# Interface edits in a minibinder against a DUF1795 protein

The target was a DUF1795 domain-containing protein from Enterobacterales.

Target sequence: MSELSSFTLLNEGQIILPDGYQDRTVNIFTSFAKDAPSFTVSRDSLEPNEALAAYIDRQLAQMQQHLKQWQQSERCPATLGENLSHGEIVHGSYQRNGRQVWQQQAVFNLQGAHILVFTMTATVMLTEADNVLFDSLLKRFRLHA

Starting minibinder: MREYVEDVEVPFDLKEPREFQFNDDITVEARPLGGGRALLRIRIKGASDRPPFLIPTVAAAILRELLEEARRQ

All structures and binding outcomes were predicted, and none was measured.

## The binder's helix and first strand

The first variant, E68K, reversed the charge of a helix residue that formed a salt bridge with target R99. Against the starting design, predicted binding was a tie, and the edit was dropped. K68 placed a positive charge near R99, suggesting that the original pairing contributed little.

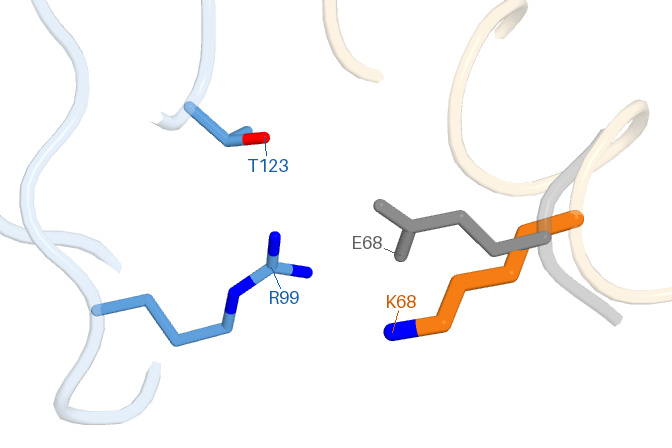
E68K beside target R99 and T123, with the old side chain gray, the new one orange and target residues blue. Each close-up shows one of several predicted models, with close polar atoms joined by dashes; the text follows the consensus of the predictions, so the two can differ.

V8F/P56L changed a first-strand valine lying against target V26 and a helix proline against target T40 and S42. The predicted effect was strongly unfavorable. F8 found no stable partner, while L56 met target V26, S42 and V117, and binder P52 lost its backbone hydrogen bond to S42. Added bulk at either site may have disturbed the fit.

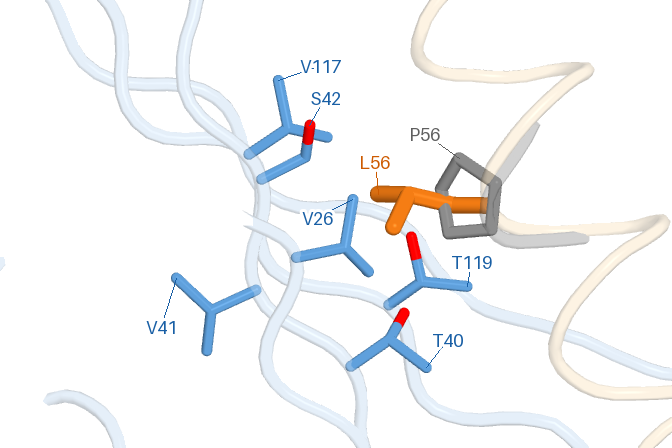
P56L among target V26, T40, S42 and V117.

V10I enlarged a first-strand residue that grazed target I28. Modelled binding was indistinguishable from that of the starting design. The isoleucine remained just as peripheral.

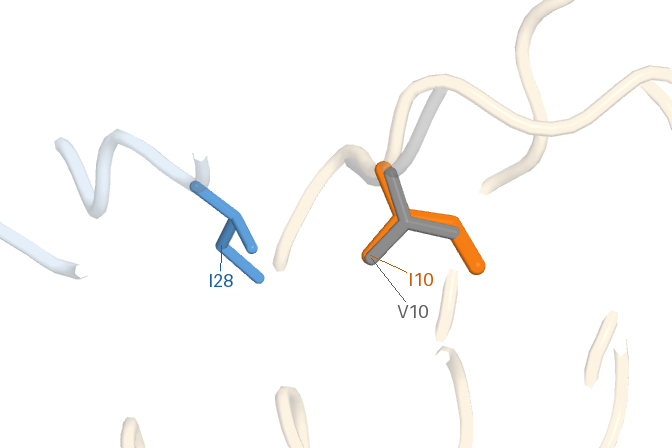
V10I beside target I28.

R64Y replaced a helix arginine that hydrogen-bonded to the target backbone at A36 and T121 and rested on T123. The prediction gave neither design the advantage, so R64 stayed. Tyrosine kept those bonds, added one to the backbone of target S38 and spread over P37, T121 and A122, without evident benefit.

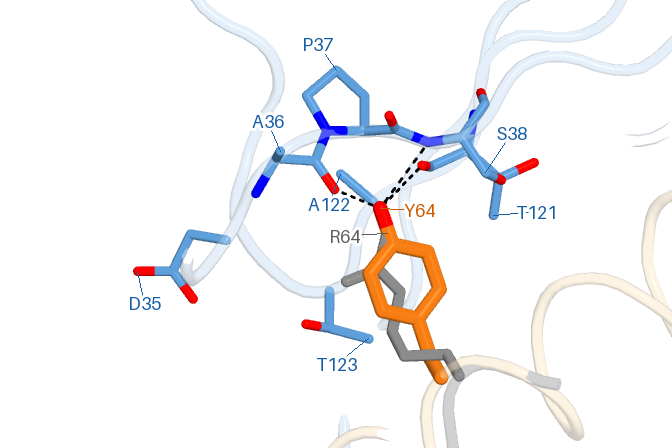
R64Y near target A36, P37, S38 and T121.

L54K put a charge where a helix leucine nestled against target M63, H66 and L67. The edit was highly unfavorable for predicted binding. The binder could no longer be placed reliably, probably because this largely nonpolar patch could not accommodate a charge.

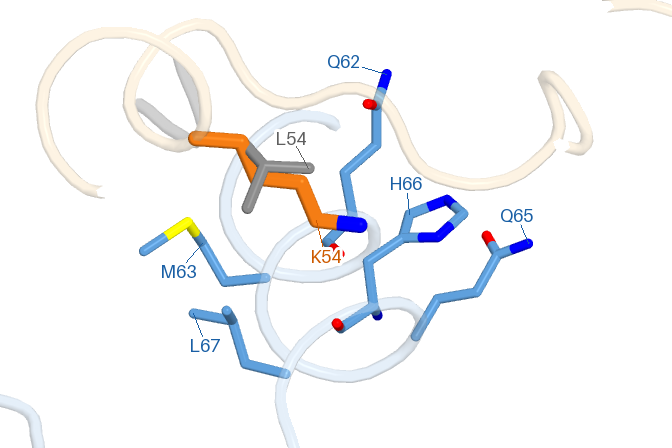
L54K, overlaid on the earlier design's pose, near target M63, H66 and L67.

## The helix, its preceding loop and nearby strands

A47T/E65Q altered a loop alanine at the fringe of target Q62 and H66, and a helix glutamate salt-bridged to target R96. Computed binding was superior, and the variant became the best design so far. T47 hydrogen-bonded to Q62, and binder Q65 to R96. Either bond may have helped, but the edits were not tested separately.

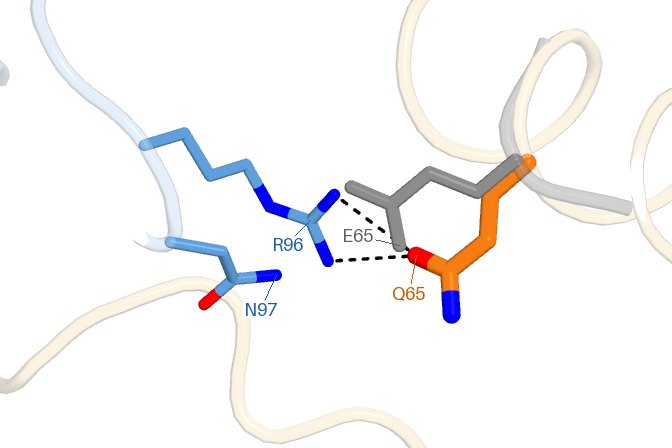
E65Q beside target R96 and N97.

P56A shrank the helix residue facing target T40 and S42. Against the best design so far, the predicted advantage went to the variant, which was carried forward. A56 kept the T40 contact and binder A60 settled against target T121, although binder P52 lost its bond to S42. Given the earlier variant containing leucine here, a small residue may have let the helix sit better on the target's strands.

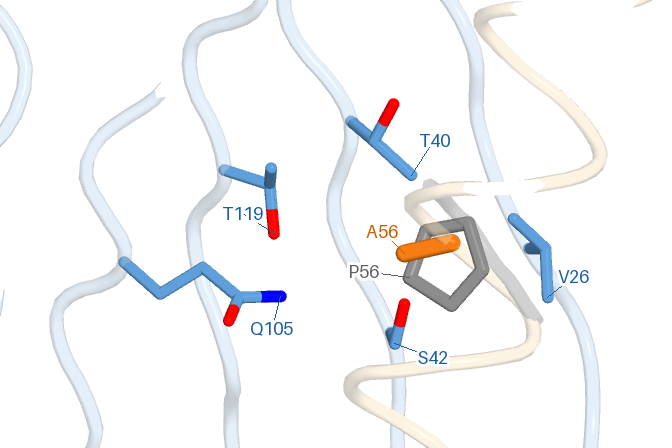
P56A facing target T40 and S42.

P52L/F53Q changed the start of the helix, where P52 touched target D44 and F53 sat among target Q59, L60, M63, Q105, V107 and V117. The modelled effect was unfavorable. L52 additionally reached target S42 and R43, but Q53 retained only Q59 and Q105. The loss of hydrophobic packing was a likely cause.

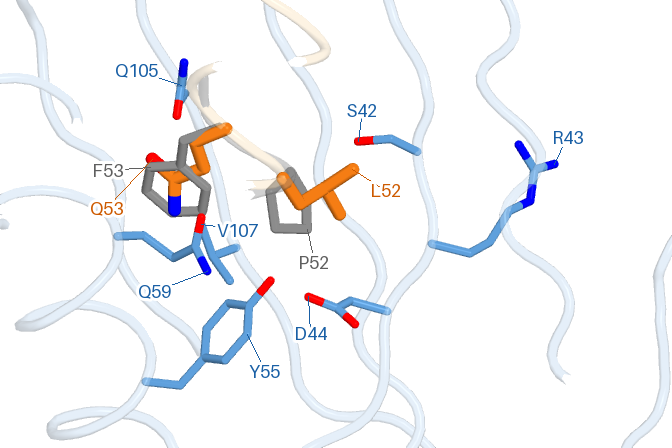
P52L/F53Q among target S42, D44, Q59 and Q105.

I26A/I44L changed two strand residues near target H66, which I26 grazed and I44 leaned on. Predicted binding was inferior to that of the best design so far. Neither replacement held a contact, and binder D25 lost its hydrogen bond to H66, suggesting a looser fit around the histidine.

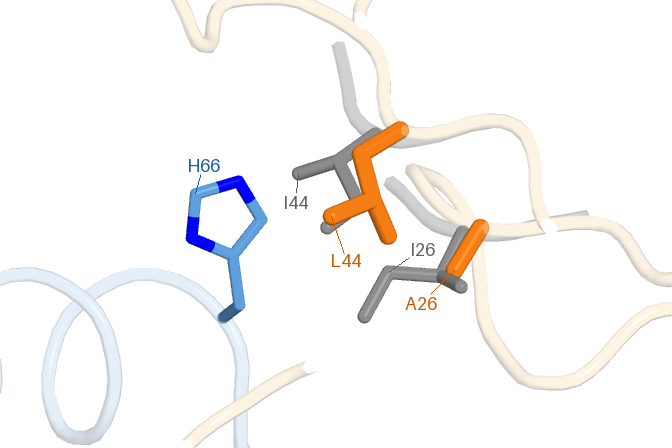
I26A/I44L beside target H66.

G46V/P52V/A59G edited the proline on target D44, along with loop and helix residues that skimmed target Q65 and I28, respectively. The computed comparison was a tie, and the variant was set aside. V46 reached target H66, and V52 kept D44 while its backbone bonded to target Q59. Any gains were apparently small or offset.

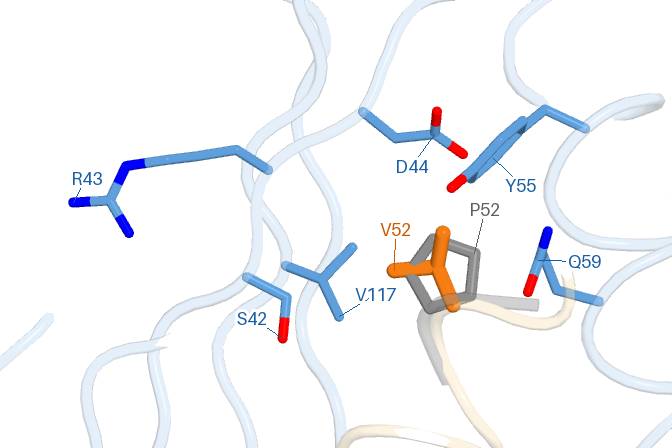
P52V near target D44, Q59 and V117.

## Both ends of the helix and the flanking contacts

F22M/F53H/R71G replaced a second-strand ring lying on target L67, Y94 and R96, the pocket-filling F53, and a helix arginine that grazed target K34. The predicted effect was strongly unfavorable. M22 kept only R96, and G71 had no lasting contact. H53 gained a hydrogen bond to target Q105 but lost L60 and M63. Reduced packing at either phenylalanine site could explain the result.

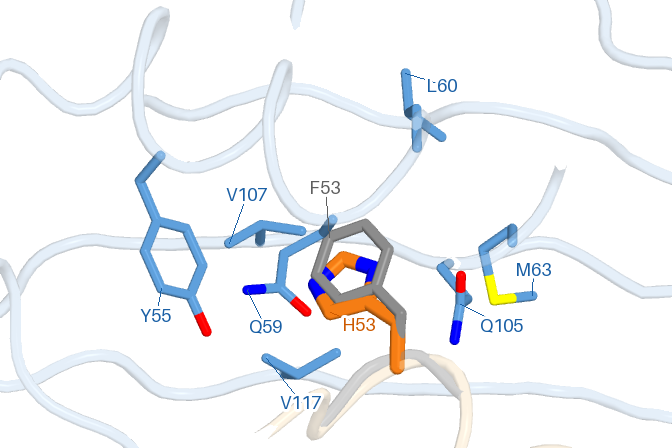
F53H among target L60, M63, Q105 and V107.

D49K/P52V/L67R changed a loop aspartate marginally touching target R58 and Q62, the proline on target D44, and a helix leucine on target T30. Modelled binding was superior, and all three edits were kept. K49 formed a salt bridge with target E47, despite nearby R58. V52 added packing on target V117 and a backbone bond to Q59, while R67 bonded to the backbone of target S31. Since P52V had also appeared in a tied variant, the new polar contacts may have mattered, but no edit was isolated.

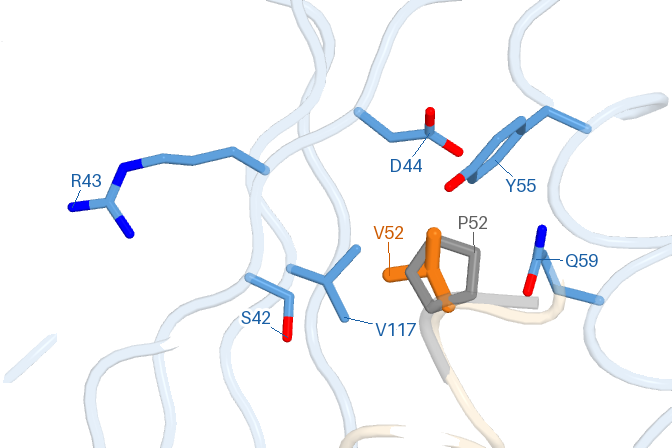
P52V beside target D44, Q59 and V117.

V8G/F53G/E68F removed the valine on target V26, the ring in the pocket and the glutamate paired with target R99. The best design so far held a large predicted advantage. G8 and F68 made no stable contacts, and G53 kept only a backbone bond to target Q59. The emptied pocket was plausibly the main cost.

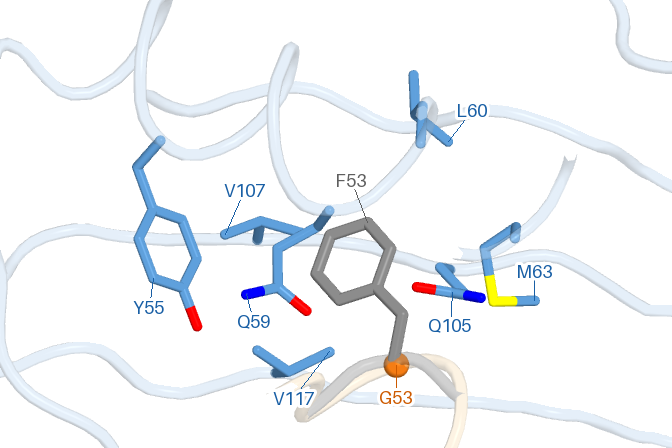
F53G amid target Q59, L60, M63 and V117.

E6Q/T47V/Q65E altered a first-strand residue skirting target R24 and V26, and the residues hydrogen-bonded to target Q62 and R96. The computed effect was neutral, and the edits were not retained. Q6 bonded to the R24 backbone, V47 lost the Q62 bond, and E65 restored the R96 salt bridge. Neither T47 nor binder Q65 therefore seemed indispensable in this setting.

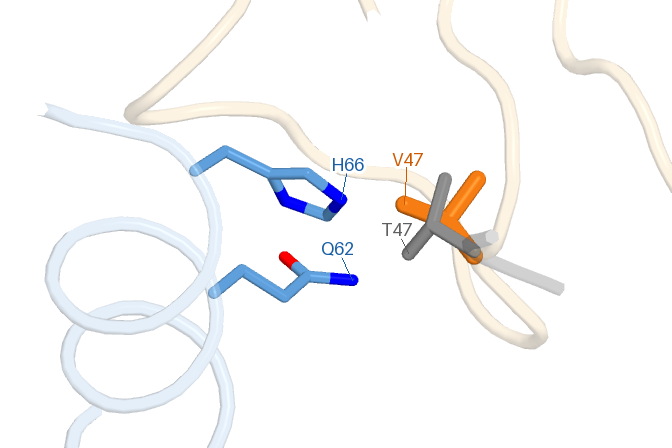
T47V beside target Q62 and H66.

I26Y/L63F introduced rings at a strand position grazing target H66 and a helix position resting on target I28 and T30. Predicted binding was far inferior. Y26 lay against H66 and bonded to its backbone, and F63 kept both partners. Elsewhere, binder F22 lost its backbone bond to target R96, and binder V52 its contact with target V117. The local contacts did not explain the decline, although the larger residues may have shifted the binder.

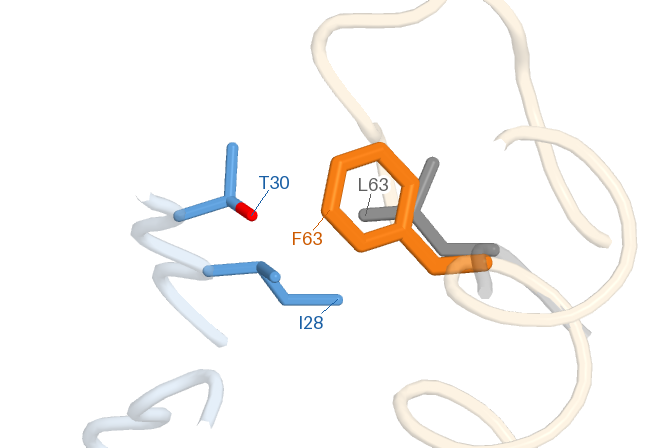
L63F against target I28 and T30.

I44R/R50I/F53R replaced the isoleucine on target H66, the pocket phenylalanine, and a loop arginine that paired with target D44 and bonded to the target backbone at R24 and R43. The prediction favored the best design so far by a wide margin. R44 hydrogen-bonded to target Q62 and H66, but I50 disengaged, and R53 lost target I56, V107 and V117. A charge in the pocket and the missing R50 network were both plausible causes.

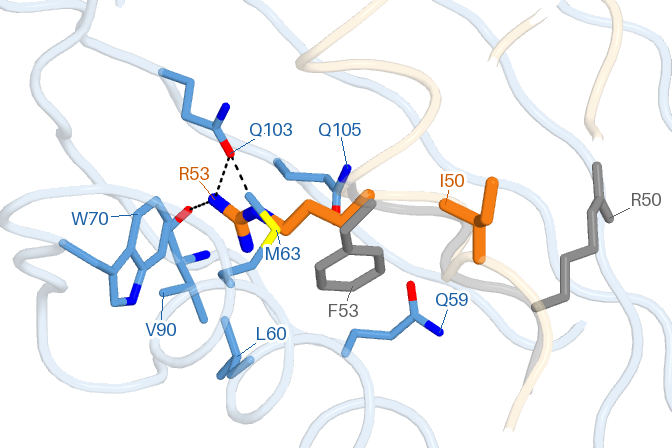
R50I and F53R with target Q59, L60, M63, V90 and Q103.

F22Y/R50L added a hydroxyl to the ring on target Y94 and R96 and replaced the same loop arginine. The modelled effect was strongly unfavorable. Y22 kept its packing and bonded to Y94, though its backbone bond to R96 disappeared. L50 retained only a backbone bond to target Q59. The loss of the arginine's polar contacts probably mattered, although F22Y could have contributed.

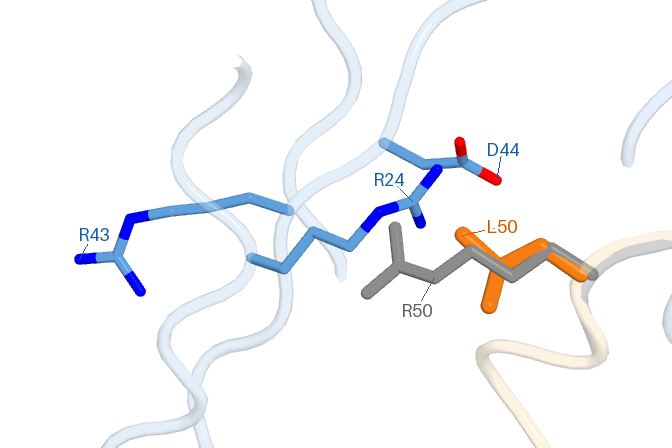
R50L near target R24, R43 and D44.

## The whole interface

The best design overall carried A47T/D49K/P52V/P56A/E65Q/L67R. It was predicted to bind far better than the starting design, with a confidently modelled interface.

Final sequence: MREYVEDVEVPFDLKEPREFQFNDDITVEARPLGGGRALLRIRIKGTSKRPVFLIATVAAAILRQLREEARRQ

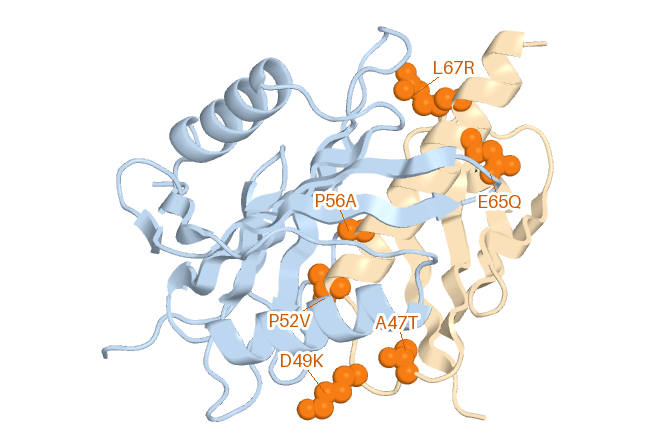
The final complex, with the target pale blue, the binder pale orange and side chains that differ from the start as orange spheres.

The predictions favored a hydrophobic center, with binder F53 in the pocket lined by target L60, M63, V107 and V117, and binder L54 against target M63, H66 and L67. Around it, they favored arginine at position 50 for target D44, phenylalanine at 22 for target Y94 and R96, isoleucines at 26 and 44 near target H66, and a small alanine at 56. Of these preferences, only those at 54 and 56 rested on single edits. Binder K49, V52 and R67 were favored as a group, as were T47 and Q65, while positions 10, 64 and 68 each tolerated a substitution.

The predictions disfavored lysine at 54 and every variant that replaced F53 with a polar residue or glycine, or R50 with a nonpolar one. They also disfavored combinations that replaced V8 or added bulk at 56 or 63, and extra contacts at the edge of the interface did not reliably improve predicted binding.